# Reading a Strand Surface: A Helical Minibinder on a Sensor Histidine Kinase

The target here is a sensor histidine kinase from Flavobacterium, one of a family of proteins that bacteria use to sense and relay signals. The site poses a mixed chemical problem. Much of it is β-strand, where greasy and aromatic side chains sit beside polar and acidic ones, and the loops nearby add more polar groups. A binder must cover the greasy patches while giving the charged and hydrogen-bonding groups suitable partners.

Both the structures and the verdicts on binding below are computed from predicted complexes; nothing has been measured in a laboratory.

The target sequence: NSRKIAHGLLPPVLDKFGLHAGVEELCLEFNSSKLMSVNYENHVSFDILDNDRHLHVFRILQELMNNSLRHGKATVISILFENDKDGKICYYSDNGIGFDLTKYKNQKGLGMKNIESRVAFLKGTIAMNSSINNGISVVFNF

The starting binder, a minibinder of 64 residues: KLERYFNFVKGTIDFKSKEQQEEYFQEFLKFMKKKGVTEDSSSSTIYENAEEFAEYAKKKLAKQ

Co-folded model of the target and the binder:
């Protein structure tokens, strides 16, 4: 029952074992590259019956992490799942090169439209902060 | 619970040693106490103050 991993992770792992296991494998893949360190903590219980929604969270993280590696030259990624009074929150940050938010509106890059669409599907909101040489900080609820 | 947020923000801070990191963790706890942030505070409240501490810490370390 070995599963072949393509582009980082296989959707069946998430389907069978839930979002936490899927994100752990994603983090291990990035850690094994030796190009960066991923710090991941999860304090949310993810019901496997909600995997349709959880796939969107997984894809958001996958895209953010690829952006951190490919475009941000980050060496550290931090991810925290937490509960809030009305839902679940993901905190994401990297220590990469960042970008100037005041000029950002003309730079919706390859994956940002997809991230925004997935957050909208989850009926959540997303906020991003960045400045040059200060990495990025992303917060979204779901 | 507060430690989770220190662990989250420390990735953006260039500590020179484990001793310095532990020293700043103790400073983090004092900072949060001064802000009135407790284990019962909301996730967003803890997060916002943890980010504020991280900015303070980066500036302090840059001057050393």
């Amino acid at each position: 029952n070995s599963r072949k991993i393509a582009h980082g992770l296989l959707p069946p792992v998430l389907d069978k074992f839930g979002l936490h296991a899927g994100v752990e494998e994603l983090c291990l893949e990035f850690n094994s590259s030796k190009l960066m360190s991923v710090n991941y903590e999860n304090h949310v219980s993810f019901d496997i019956l909600d995997n349709d929604r959880h796939l969107h969270v997984f894809r958001i993280l996958q895209e953010l992490m690829n952006n951190s590696l490919r475009h941000g030259k980050a060496t550290v990624i931090s991810i925290l799942f937490e509960n809030d009074k009305d839902g679940k929150i993901c905190y994401y940050s990297d220590n990469g090169i960042g970008f100037d938010l005041t000029k950002y509106k003309n730079q919706k890059g390859l994956g940002m439209k997809n991230i925004e669409s997935r957050v909208a599907f989850l009926k959540g909101t997303i906020a991003m902060n960045s400045s040059i040489n200060n990495g990025i900080s992303v917060v979204f609820n779901f | 619970k507060l430690e989770r947020y220190f662990n989250f923000v420390k990735g953006t801070i260039d500590f020179k040693s484990k001793e310095q990191q532990e020293e700043y963790f103790q400073e983090f706890l004092k900072f949060m106490k001064k802000k009135g942030v407790t284990e019962d505070s909301s996730s967003s409240t803890i997060y916002e103050n943890a980010e504020e501490f991280a900015e303070y810490a980066k500036k302090k370390l840059a001057k050393q």

Two binder helices do the work. On helix 1, R4 meets the target's H43 and E82, Y5 packs on L80 and Y91, N7 hydrogen-bonds to E41, and F8 lies across a run of strand residues from S78 to S93. On helix 3, S43 and Y47 meet the target around D84, Y91, S137 and V139. Each step below is compared with the parent sequence, meaning the best design so far.

## Step 1: K1N/S44K

These swaps fall at the binder's first residue, in a loop, and on helix 3. K1 only grazes the target's E82, and S44 only grazes Y91. Following K1N/S44K, binding to the target is predicted to be enhanced, by a plain margin, so both swaps enter the parent sequence. N1 makes no lasting contact. K44 packs on the target's I89, and its backbone hydrogen-bonds to Y91. Lysine's long carbon chain probably offers more to pack with than serine does, though the two swaps are not tested apart.

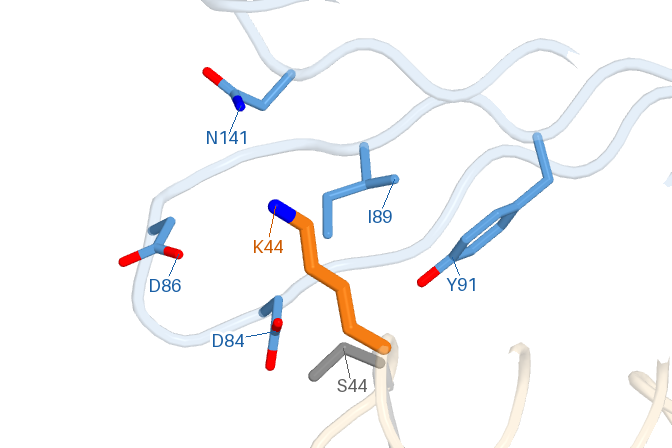
Close-up of S44K, with the old side chain in gray, the new one in orange and target residues including I89 and Y91 in blue. Here and below, any dashes link polar atoms that lie close in one sampled model; the description keeps to bonds found in a majority of the models.

## Step 2: F8I/Y47E

F8, on helix 1, packs on the target's S78, I79, L80, Y91, Y92 and S93, and its backbone hydrogen-bonds to S78. Y47, on helix 3, packs on Y91 and V139 and hydrogen-bonds to S137. Grafting F8I/Y47E onto the parent sequence is predicted to loosen its grip on the target severely, and the parent stays as it was. The model finds no dependable placement for either new side chain. Both swaps remove an aromatic ring, and one adds a negative charge beside a greasy contact, but the pair cannot be untangled.

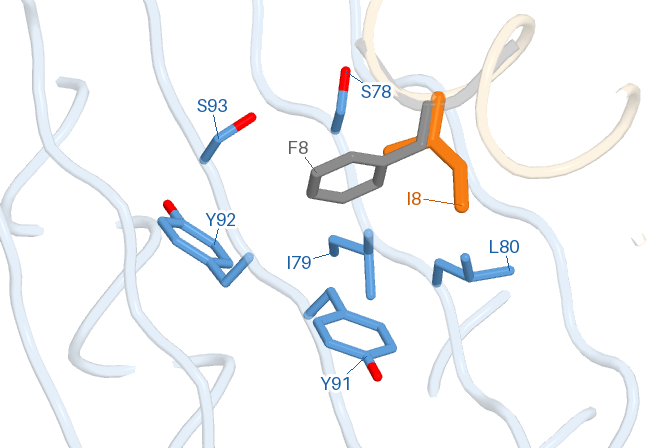
Close-up of F8I, laid onto the earlier design's pose, with the target's S78, I79, L80, Y91, Y92 and S93.

## Step 3: Y47T

Now Y47 changes alone. It still packs on the target's Y91 and V139 and hydrogen-bonds to S137. Here's my read on Y47T: probably a large loss in affinity, as far as the model can tell, so the swap is dropped. The predicted complex is too uncertain to show what T47 touches. Threonine can still hydrogen-bond, but it is small and has no ring, so lost aromatic bulk is the likelier problem.

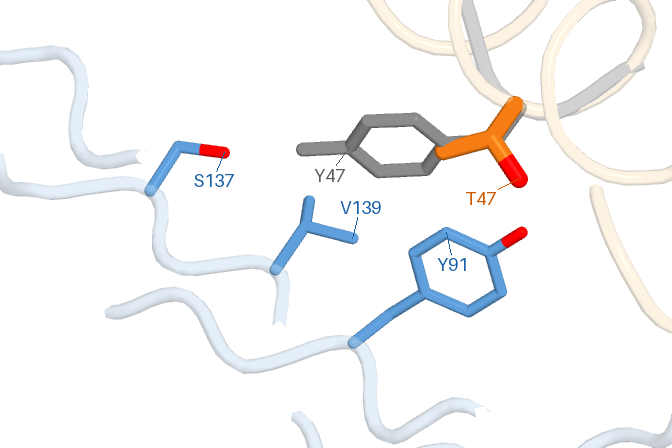
Close-up of Y47T, laid onto the earlier design's pose, with the target's Y91, S137 and V139.

## Step 4: S43R

S43 sits near the start of helix 3. Its backbone hydrogen-bonds to the target's D84 and Y91, and the residue also packs on D84 and hydrogen-bonds to Y91. The S43R variant shows much reduced predicted binding to the target, and the parent sequence carries on without it. No trustworthy contacts can be read for R43. An arginine might be expected to welcome an acidic neighbor like D84, so its size, in a spot filled by a small residue, is the more plausible trouble.

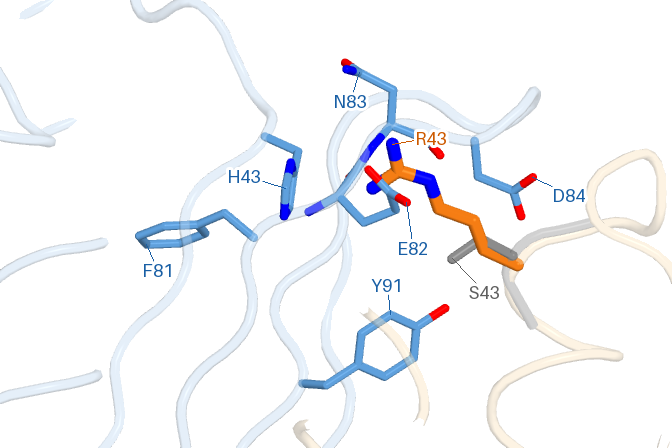
Close-up of S43R, laid onto the earlier design's pose, with target residues including N83, D84 and Y91.

## Step 5: R4I/K44H

R4, on helix 1, packs on the target's H43 and forms a salt bridge with E82. K44 is the lysine brought in at the first step, packing on I89 with a backbone hydrogen bond to Y91. All told, the R4I/K44H variant is predicted to bind the target far more weakly, and neither swap is kept. Neither new residue has a reliable position in the model. Isoleucine carries no charge to pair with E82, which may matter, but K44H changes at the same time and could share the blame.

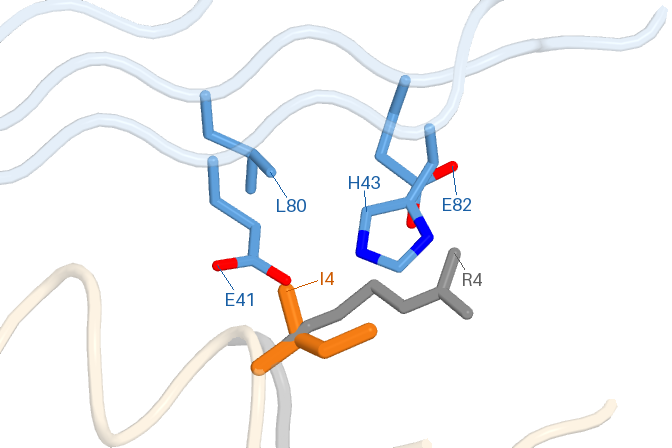
Close-up of R4I, with the target's E41, H43, L80 and E82.

## Step 6: F8L/S43Y

This step revisits two positions at once: F8, spread over the target's strand residues from S78 to S93, and S43, bonded to D84 and Y91. Following F8L/S43Y, predicted binding to the target is heavily reduced, and the parent sequence is unchanged. The model again gives no firm contacts for the new side chains. Leucine is greasy but lacks a ring, while tyrosine is far bulkier than serine; either change could be at fault.

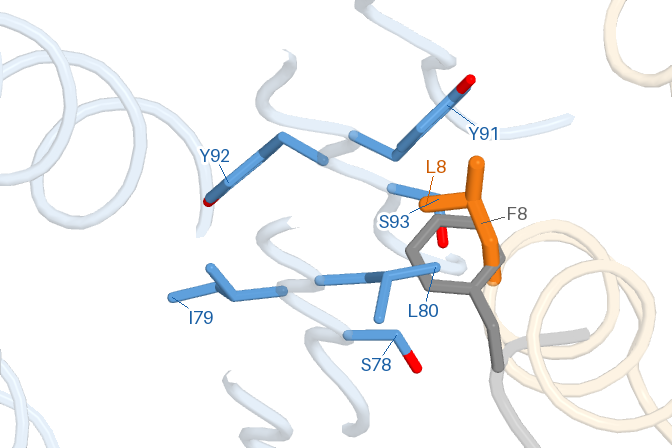
Close-up of F8L, with the target's S78, I79, L80, Y91, Y92 and S93.

## Step 7: Y5E

Y5, on helix 1, packs on the target's L80 and hydrogen-bonds to E82. Grafting Y5E onto the parent sequence is predicted to loosen its grip on the target by a wide margin, so Y5 stays. Where E5 would sit is unclear in the model. The simplest inference is charge: the swap sets a second acid near the target's own E82, where like charges repel.

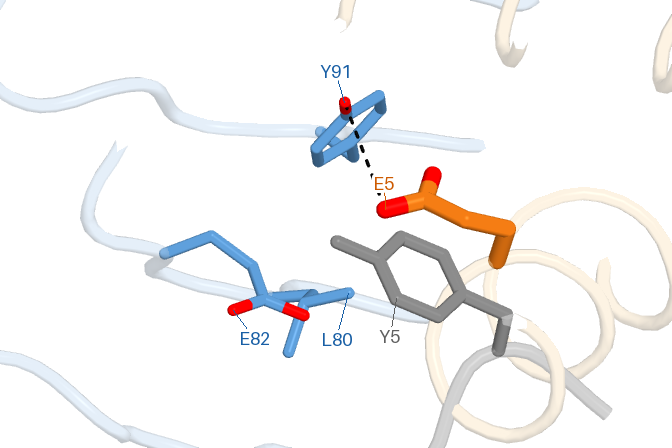
Close-up of Y5E, with the target's L80, E82 and Y91.

## Step 8: S43W/E55N

S43 is changed once more, from its place against the target's D84 and Y91. With it goes E55, further along helix 3, which has no lasting contact with the target. Here's my read on S43W/E55N: probably a large loss in affinity, judging by the prediction, and the parent sequence stands. Neither residue can be placed with confidence. Tryptophan's bulk at position 43 is a reasonable suspect, given that E55 has no contact to lose, but the pairing leaves this open.

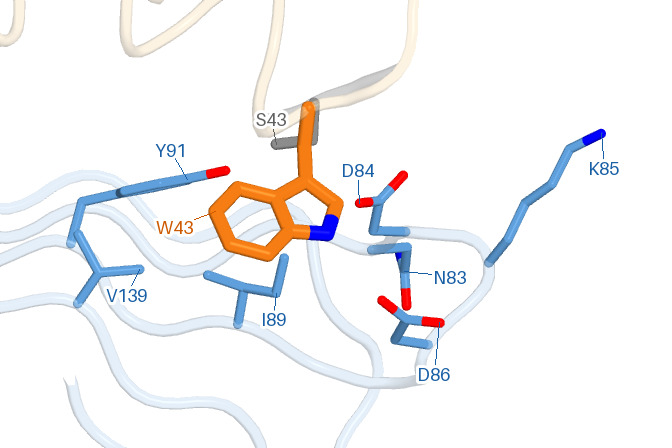
Close-up of S43W, laid onto the earlier design's pose, with target residues including D84, I89 and Y91.

## Step 9: T12L

T12 lies toward the end of helix 1 and packs on the target's N95. The T12L variant shows improved predicted binding to the target, a plain gain, and L12 joins the parent sequence. L12 packs on S93 and D94 as well as N95. Leucine's larger, greasier side chain probably covers more of this edge than threonine can, even though the neighbors are polar.

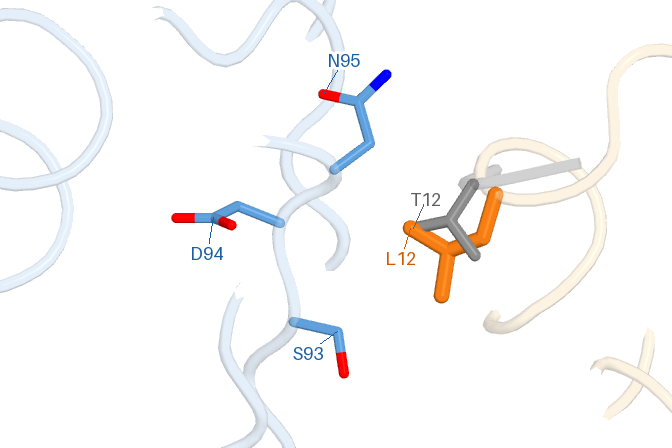
Close-up of T12L, with the target's S93, D94 and N95.

## Step 10: S43N/Y47F

Both swaps are on helix 3. S43 holds the target's D84 and Y91, largely through its backbone, while Y47 packs on Y91 and V139. All told, the S43N/Y47F variant is predicted to bind the target much more weakly, and it goes no further. This time the contacts are readable. N43 hydrogen-bonds to the backbone of N83 and to D84, but S43's bonds to Y91 are gone. F47 keeps the packing on Y91 and V139. Elsewhere, the binder's Y5 loses its hydrogen bond to E82, and K44 loses both its packing on I89 and its backbone bond to Y91. The preserved ring contacts make S43N the likelier culprit, though not a proven one.

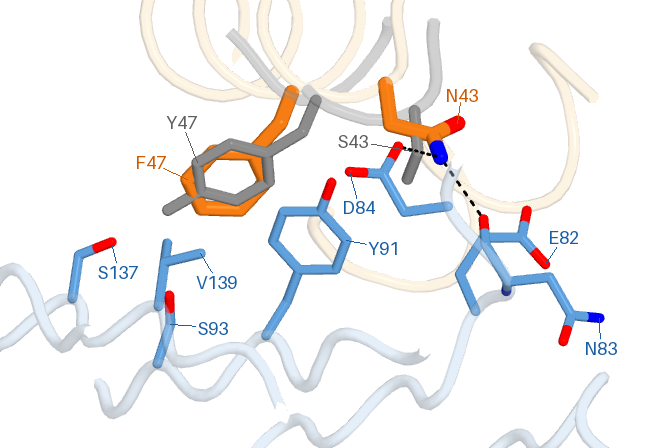
Close-up of S43N/Y47F, with target residues including N83, D84, Y91 and V139.

## Step 11: D14G/E51M

D14 sits in the loop after helix 1 and has no lasting contact with the target. E51, on helix 3, only brushes S93 and S137. Following D14G/E51M, binding to the target is predicted to be enhanced, again plainly, and both swaps are carried forward. Yet the contacts hardly move: G14 still touches nothing steadily, and M51 brushes the same two serines. The contacts do not explain the gain, nor say which swap brings it.

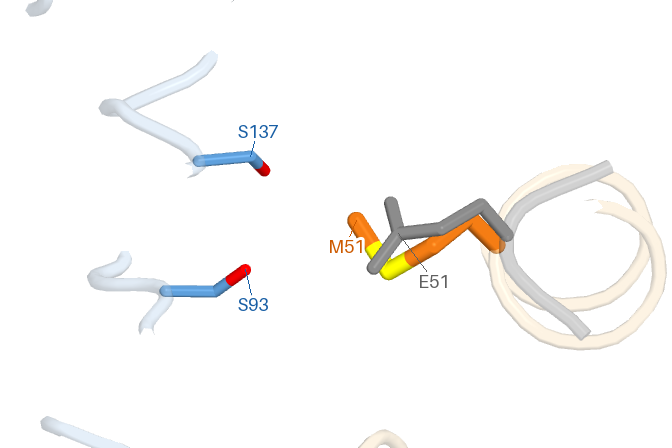
Close-up of E51M, with the target's S93 and S137.

## Step 12: F8Y/G11F

F8 still covers the strand residues from the target's S78 to S93. G11, one turn further along helix 1, just grazes V76. Grafting F8Y/G11F onto the parent sequence is predicted to loosen its grip on the target drastically, so both original residues remain. The model cannot settle the new side chains. Tyrosine keeps the ring but adds a polar hydroxyl, and phenylalanine puts a large group where there was none; the test cannot separate them.

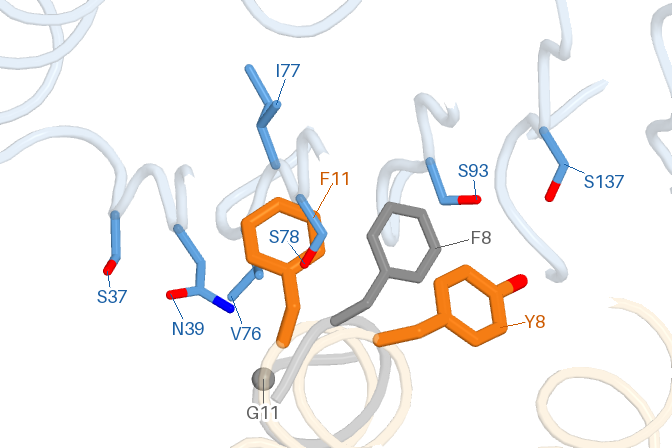
Close-up of F8Y/G11F, laid onto the earlier design's pose, with target residues including V76, S78 and S93.

## Step 13: R4G

R4 now changes alone. It packs on the target's H43 and E82 and forms the salt bridge with E82. Here's my read on R4G: probably a large loss in affinity by the model's reckoning, and R4 is retained. G4 merely skims E41 and H43. The binder's Y5 picks up packing on E82, while K44 loses its packing on I89. Glycine has no side chain with which to replace the charge pairing, the likeliest reason for the drop.

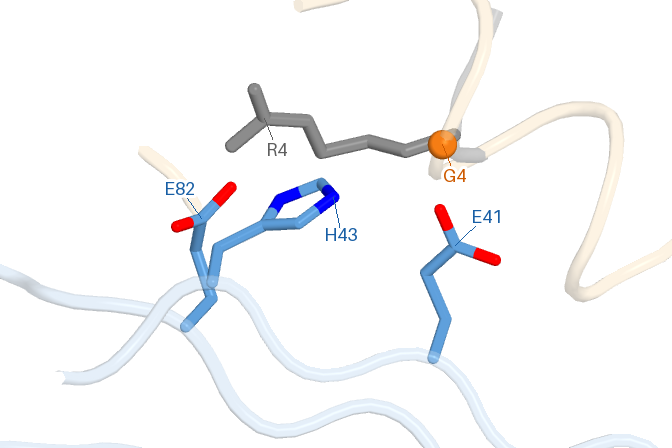
Close-up of R4G, with the target's E41, H43 and E82.

## Step 14: R4Y/L12Y

Two helix 1 positions change together: R4, paired with the target's E82, and L12, which packs on S93 and D94. The R4Y/L12Y variant shows far weaker predicted binding to the target, and the parent sequence holds. No reliable contacts emerge for either tyrosine. Losing the positive charge at position 4 fits the earlier result there, but L12Y may contribute too.

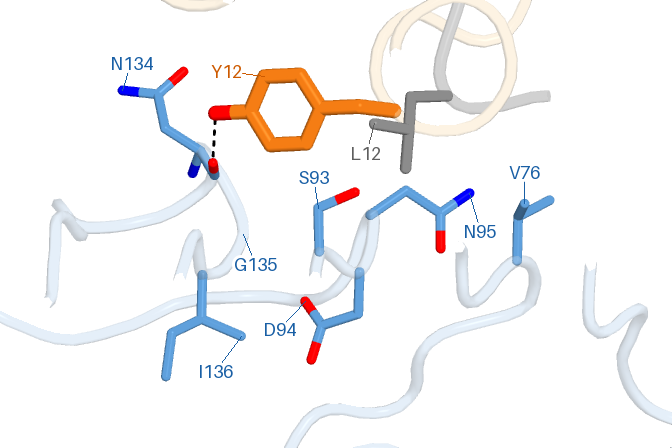
Close-up of L12Y, with target residues including S93, D94 and N95.

## Step 15: Y47L

Y47, on helix 3, packs on the target's Y91 and V139. All told, the Y47L variant is predicted to bind the target more weakly, a plain loss, so Y47 stays. L47 still packs on Y91 but no longer on V139. Leucine is greasy enough for this spot, yet it lacks the broad, flat ring that probably lets tyrosine reach both neighbors.

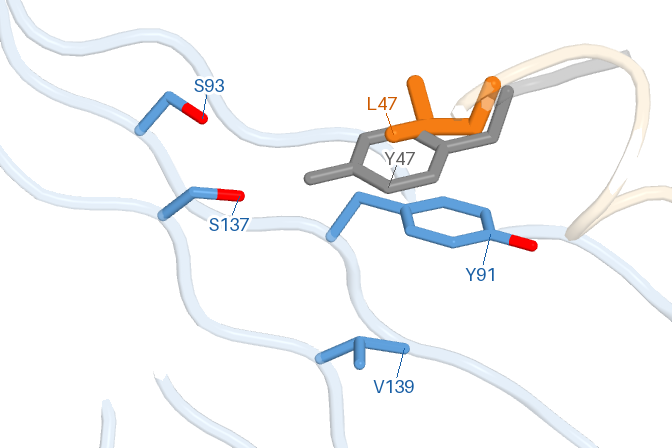
Close-up of Y47L, with the target's Y91, S93, S137 and V139.

## Step 16: L12I

L12 packs on the target's S93 and D94. Following L12I, predicted binding to the target is essentially unaltered, and the parent sequence keeps its leucine. I12 packs on S93, D94 and N95. Leucine and isoleucine are similar in size and greasiness, which probably explains the near tie.

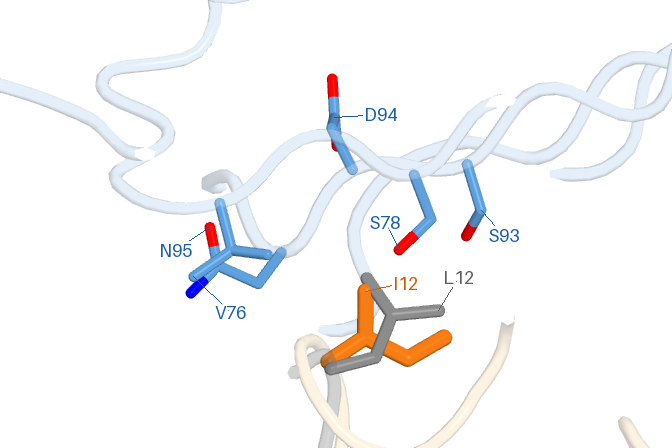
Close-up of L12I, with target residues including S93, D94 and N95.

## The design that emerges

The best design is the parent sequence left after step 11, carrying K1N, S44K, T12L, D14G and E51M. It is predicted to bind far better than the starting design.

The final binder: NLERYFNFVKGLIGFKSKEQQEEYFQEFLKFMKKKGVTEDSSSKTIYENAMEFAEYAKKKLAKQ

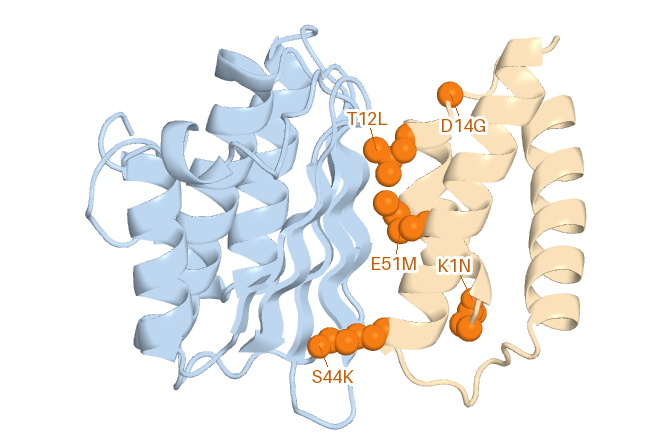
The whole final complex, with the target in pale blue, the binder in pale orange and the side chains that differ from the start as orange spheres.

## What this target wants from a binder

The predictions favor a positive charge at binder position 4, facing the target's E82. Removing it alone costs a great deal, and both paired swaps that remove it also fare badly. Next to it, position 5 favors a tyrosine that can pack on L80 and hydrogen-bond to E82; an acid there is best avoided. N7, bonded to the target's N39 and E41, is never varied, so its importance is untested.

Position 8 appears to want phenylalanine against the strand residues from S78 to S93. Isoleucine, leucine and tyrosine all appear in much weaker variants, but always with a second swap, so this lesson is tentative. At position 12 a medium-sized greasy residue is favored: leucine improves on threonine, and isoleucine does about as well.

On helix 3, position 43 seems to need a small serine close to the target's D84 and Y91. Arginine fails there alone, and asparagine, tyrosine and tryptophan fail in company. Position 47 favors an aromatic ring against Y91 and V139: leucine weakens binding, threonine more so, and phenylalanine is not tested alone. Lysine at 44 looks useful for reaching I89, although it arrives alongside K1N. The gain from D14G/E51M remains real in the predictions but unexplained by the contacts, a reminder that an interface's visible touches do not tell the whole story.